Student: The target is an NlpC/P60 family protein from Micrococcales, with this sequence: MVAPPNGNVVQTAIAFARSQLGKPYVLGGAGPNTWDCSGLTMKAYAYAGVYIGAHSVNDQYYTARNKGQLVSYGAKQAGDLIFWGSGPGDFYHVGIYIGNGQMIAAPTEGDVVKVQSVWGSPWSQVARPSA

The starting antibody Fv, numbered sequentially along each chain, is: VH: QVQLVQSGAEVKKPGSSVKVSCKASGYTYTSYQIHWVRQAPGQGLEWIGYIIPRNGGTEYNQKFKDKATITADESTNTAYMELSSLRSEDTAVYYCAREGLALEYWGQGTLVTVSS VL: DIQMTQSPSTLSASVGDRVTITCSASSSVLYVHWYQQKPGKAPKLLIYTTSRLQSGVPARFSGSGSGTEFTLTISSLQPDDFATYYCHQDVSSPLTFGQGTKVEVK

Tutor: Every structure and binding outcome here is predicted from models of the complex, not measured.

Student: What happens with heavy-chain N55L and light-chain L95W?

Tutor: The pair is predicted to weaken binding. In the baseline, heavy-chain Asn55 grazes target Leu27, and light-chain Leu95 rests against target Pro32. The candidate has no reliable pose, so contacts cannot explain the loss.

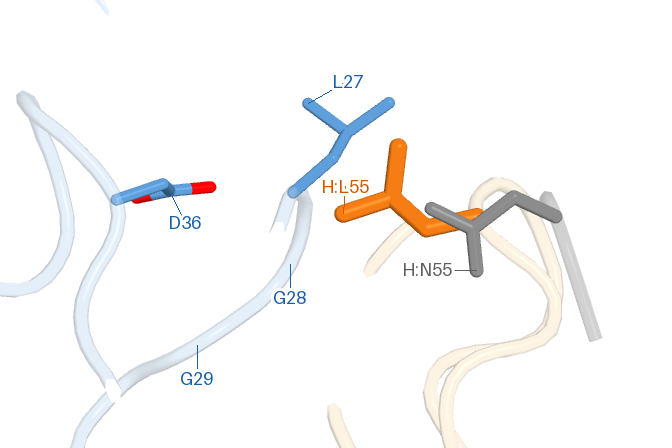
Heavy-chain N55L, overlaid on the earlier pose near target Leu27 and Gly28, with the old side chain gray, the new one orange and target residues blue. Each close-up shows one of several predicted models, with close polar atoms joined by dashes; some don't hold up in repeat predictions, and the text doesn't count them.

Student: And heavy-chain I52M and N55I with light-chain V91S?

Tutor: The calculation disfavors them. All three original contacts are light: heavy-chain Ile52 with target Leu27 to Gly29, heavy-chain Asn55 with target Leu27, and light-chain Val91 with target Pro32. Where the replacements sit is uncertain.

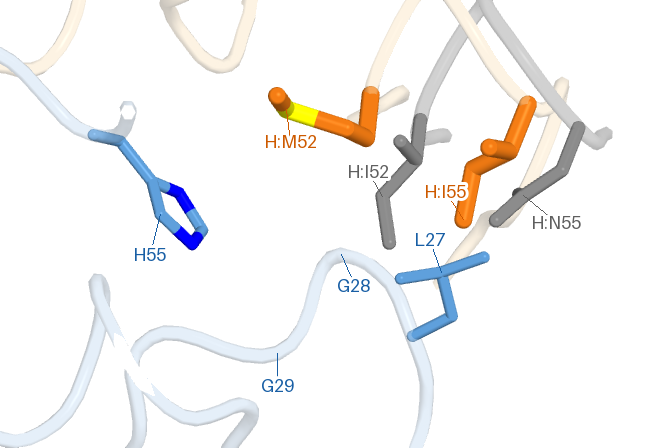
Heavy-chain I52M and N55I with target Leu27, Gly28, Gly29 and His55.

Student: What about heavy-chain S31D and I52F?

Tutor: Predicted affinity falls. Heavy-chain Ser31 brushes target His55, while heavy-chain Ile52 lies by the target's glycine-rich loop. Phenylalanine may be too bulky there, but no dependable pose confirms it.

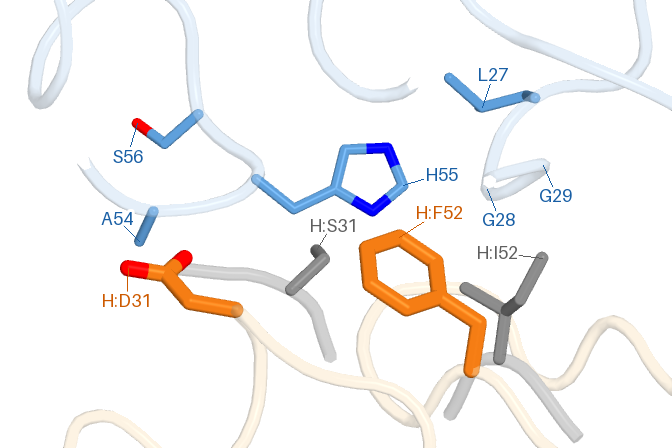
Heavy-chain I52F and S31D with target Leu27 to Gly29 and Ala54 to Ser56.

Student: How does light-chain Y31L fare?

Tutor: It is a predicted loss. Light-chain Tyr31 packs against Tyr47 on a target helix. The new pose is unresolved, but this lone edit suggests that leucine cannot replace the broad aromatic face or its hydroxyl.

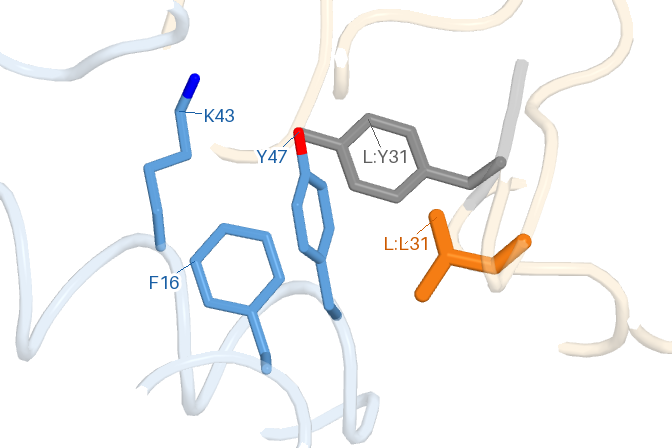
Light-chain Y31L with target Phe16, Lys43 and Tyr47.

Student: And heavy-chain G57N?

Tutor: That is a large predicted gain, and it becomes the baseline. Glycine in this CDR-H2 position has no stable contact, whereas asparagine just reaches target Val26. So light a touch hardly explains the size of the gain; restricting the loop's flexibility might contribute.

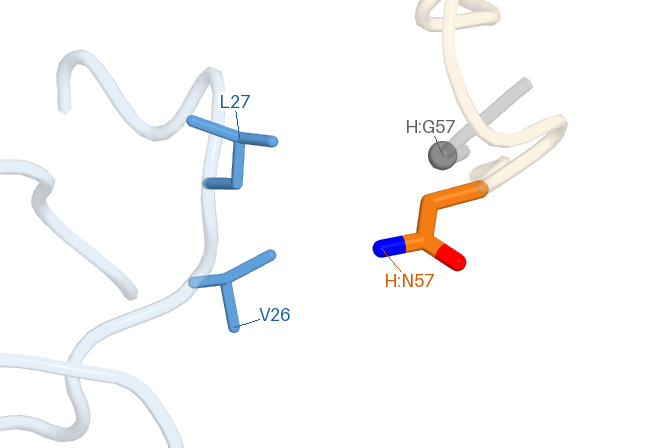
Heavy-chain G57N with target Val26 and Leu27.

Student: What do heavy-chain Y32L and L101F do with light-chain V91L?

Tutor: They are predicted to weaken binding greatly. Heavy-chain Tyr32 lies against target Ala54 and His55, heavy-chain Leu101 against target Met42 and Tyr51, and light-chain Val91 skims target Pro32. Larger replacements for the last two could cause crowding, though the model cannot place the candidate reliably.

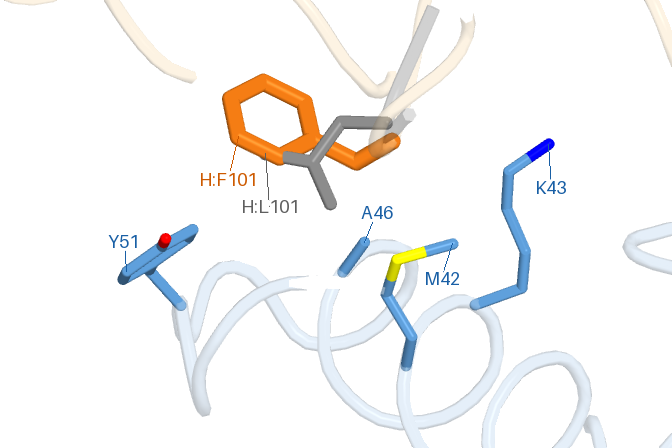
Heavy-chain L101F with target Met42, Lys43, Ala46 and Tyr51.

Student: And heavy-chain Y50T with light-chain S93Y?

Tutor: The calculation strongly disfavors this pair. Heavy-chain Tyr50 only grazes target Thr34, as light-chain Ser93 does target Pro32 and Asn33. Those faint contacts and an uncertain new pose leave the loss unexplained.

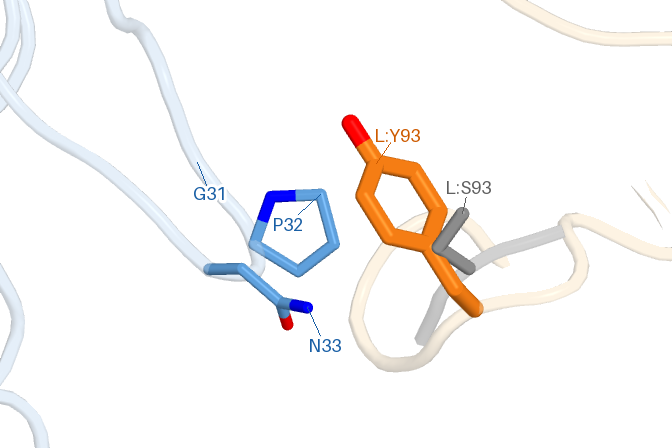
Light-chain S93Y with target Gly31, Pro32 and Asn33.

Student: What about heavy-chain Y32I, I52T and N57H?

Tutor: They are predicted to be beneficial, and all three enter the baseline. Heavy-chain His57 packs against target Val26, which asparagine only brushed, and heavy-chain Thr52 keeps isoleucine's contact with target Gly28. Heavy-chain Ile32 retains just a touch of target His55, and light-chain Arg52 loses its hydrogen bond to the backbone of target Gly49. The ring covering valine may outweigh these costs, but no edit is isolated.

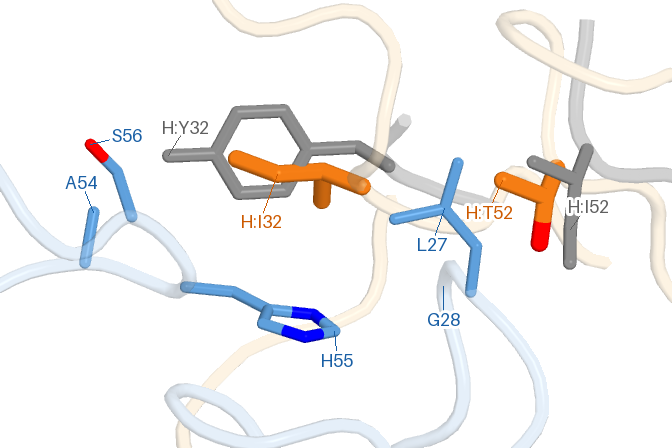
Heavy-chain I52T and Y32I with target Leu27, Gly28 and Ala54 to Ser56.

Student: How about heavy-chain L101N with light-chain Y31A and D90E?

Tutor: Predicted affinity falls sharply. In the baseline, heavy-chain Leu101 packs with target Tyr51, light-chain Tyr31 with target Tyr47, and light-chain Asp90 forms a salt bridge with target Lys43. No trustworthy pose emerges. The edits remove nonpolar surface and lengthen the acid, and any of them could be responsible.

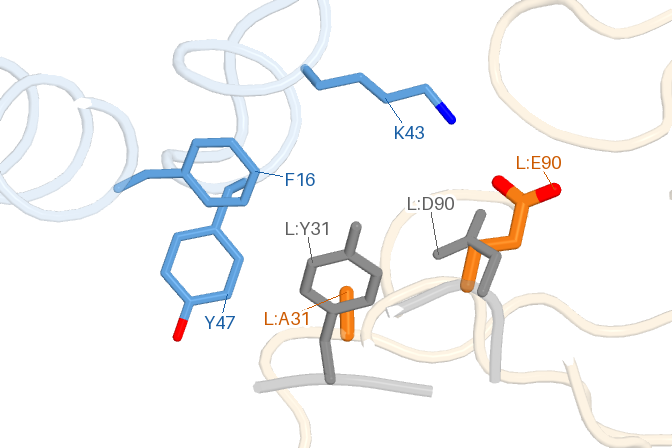
Light-chain D90E and Y31A with target Phe16, Lys43 and Tyr47.

Student: And heavy-chain Q33L and N55D with light-chain D90F?

Tutor: A large predicted loss results. Heavy-chain Gln33 and Asn55 give up hydrogen bonds to the backbone of target Gly28 and Leu27, respectively. Their replacements lean on target Ala30 and Gly28, with the new aspartate close to the like charge of target Asp36. Light-chain Phe90 merely skims target Lys43, ending the salt bridge. The pose shifts, shedding some packing and gaining hydrogen bonds elsewhere that apparently do not compensate.

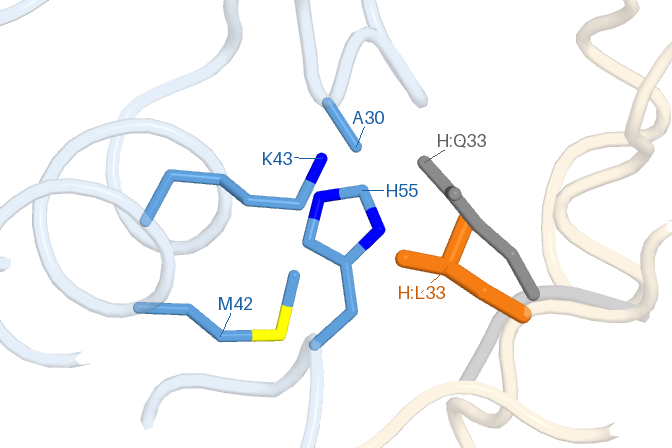
Heavy-chain Q33L, with the old binder overlaid on the new pose, near target Ala30, Met42, Lys43 and His55.

Student: What happens with light-chain Y48W and L95D?

Tutor: The calculation favors them, so both are carried forward. Light-chain Tyr48, a framework residue, has no lasting contact, but tryptophan spreads across target Ala46, Gly49, Val50 and Tyr51. Light-chain Asp95 gives up leucine's contact with target Pro32, and heavy-chain Glu99 leaves target Ala30. The large ring on a mostly nonpolar patch is the likelier cause, though neither edit appears alone.

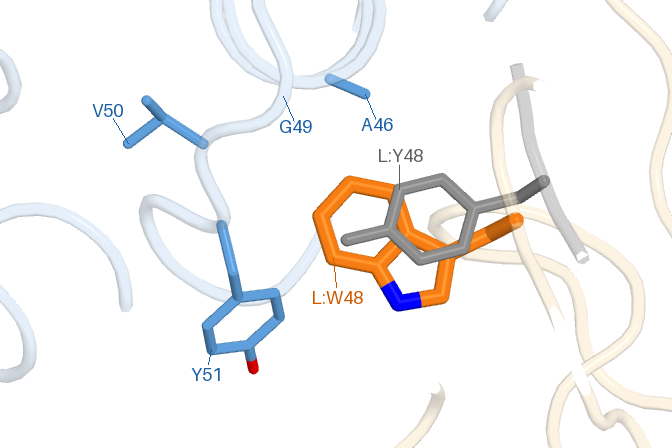
Light-chain Y48W with target Ala46, Gly49, Val50 and Tyr51.

Student: And heavy-chain Y50F with R54Y?

Tutor: They are predicted to be deleterious. Heavy-chain Phe50 loses tyrosine's light touch on target Thr34, while heavy-chain Tyr54 rests on target Leu27 as arginine does. The missing hydroxyl or positive charge may matter, but the contacts do not settle it.

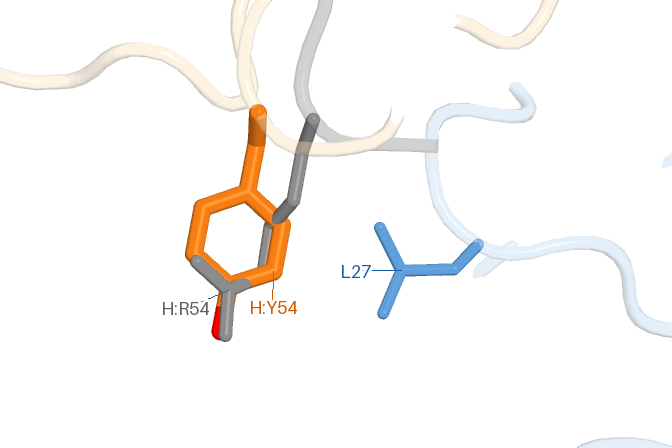
Heavy-chain R54Y with target Leu27.

Student: What does heavy-chain E99W do?

Tutor: It is predicted to weaken binding substantially. Heavy-chain Glu99 in CDR-H3, paired with target Lys43 in the starting design, now hydrogen-bonds to and packs against target His55. The candidate's pose is undetermined, but a bulky, uncharged ring probably suits this polar site poorly.

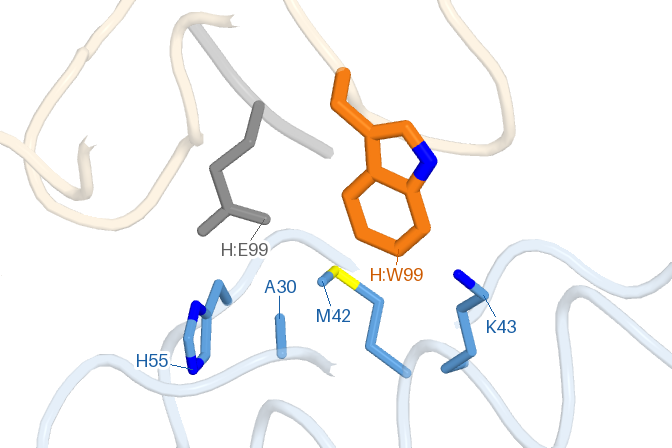
Heavy-chain E99W with target Ala30, Met42, Lys43 and His55.

Student: How about heavy-chain E59S with light-chain Y31T?

Tutor: Predicted affinity drops. Heavy-chain Ser59 loses glutamate's faint contacts with target Asn33 and Thr34. Light-chain Thr31 still meets target Tyr47, presumably with less surface than tyrosine. The loss comes despite a new hydrogen bond from heavy-chain Ser31 to the backbone of target His55.

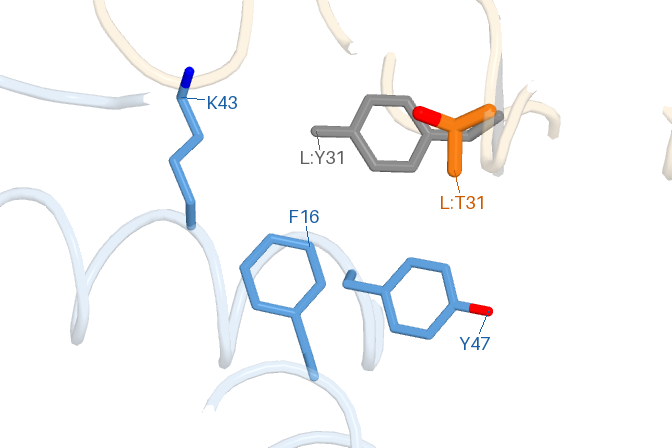
Light-chain Y31T with target Phe16, Lys43 and Tyr47.

Student: And heavy-chain H57Y with light-chain R52K?

Tutor: The pair is predicted to be neutral, and the baseline stays. Heavy-chain Tyr57 still covers target Val26, and light-chain Lys52 still lies against target Gly49. Swapping ring for ring and base for base seems tolerated.

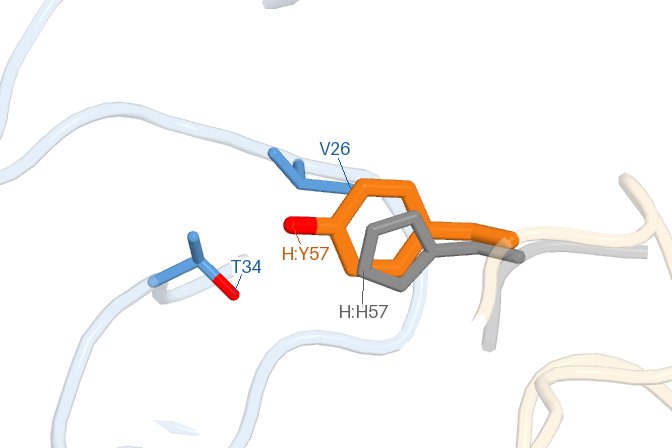
Heavy-chain H57Y with target Val26 and Thr34.

Student: What about light-chain Y31W, R52N and D90K?

Tutor: They are heavily disfavored by the calculation. The original light-chain residues pack with target Tyr47 and Gly49 and form the salt bridge with target Lys43. Lysine in place of that aspartate could repel its former partner, but with three edits and no credible pose, this is only an inference.

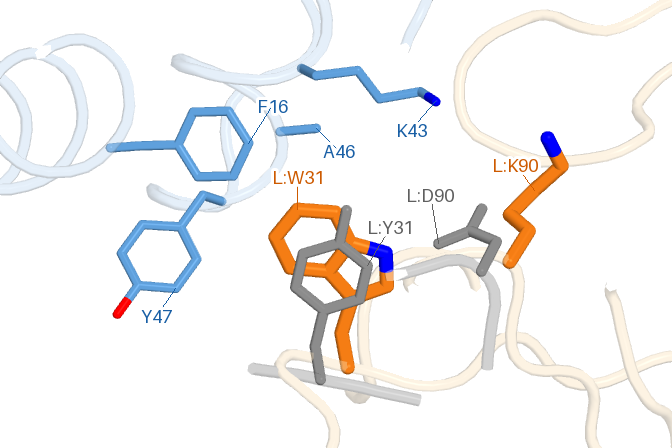
Light-chain Y31W and D90K with target Phe16, Lys43, Ala46 and Tyr47.

Student: Which design is best overall?

Tutor: The baseline carrying heavy-chain Y32I, I52T and G57H with light-chain Y48W and L95D. It shows a large predicted gain over the start, with a confidently modeled interface. Its sequence is: VH: QVQLVQSGAEVKKPGSSVKVSCKASGYTYTSIQIHWVRQAPGQGLEWIGYITPRNGHTEYNQKFKDKATITADESTNTAYMELSSLRSEDTAVYYCAREGLALEYWGQGTLVTVSS VL: DIQMTQSPSTLSASVGDRVTITCSASSSVLYVHWYQQKPGKAPKLLIWTTSRLQSGVPARFSGSGSGTEFTLTISSLQPDDFATYYCHQDVSSPDTFGQGTKVEVK

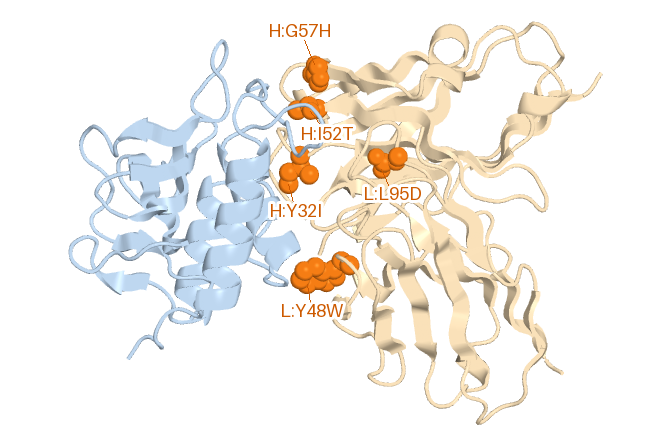
The final complex, with the target pale blue, the binder pale orange and side chains that differ from the start as orange spheres.

Student: So what does this target want from a binder?

Tutor: The predictions favor broad nonpolar coverage from target Ala46 to Tyr51, supplied by light-chain Trp48 and Tyr31 and heavy-chain Leu101. Light-chain Leu30 extends it to target Phe16, and light-chain Thr49 hydrogen-bonds to the backbone of target Ala46.

Along the target's Val26 to Gly28 loop, they favor a side chain at heavy-chain position 57, with either histidine or tyrosine covering the valine. Heavy-chain Thr52 and Arg54 pack alongside, while the amides of heavy-chain Gln33 and Asn55 bond to the target backbone. Two acids supply polar anchors: light-chain Asp90 for target Lys43 and heavy-chain Glu99 for target His55.

The clearest edits to avoid, each disfavored alone, are leucine for light-chain Tyr31 and tryptophan for heavy-chain Glu99. Replacing light-chain Asp90 or heavy-chain Tyr50, Asn55 or Leu101, or placing an acid near target Asp36, also accompanies predicted losses, though always alongside other edits.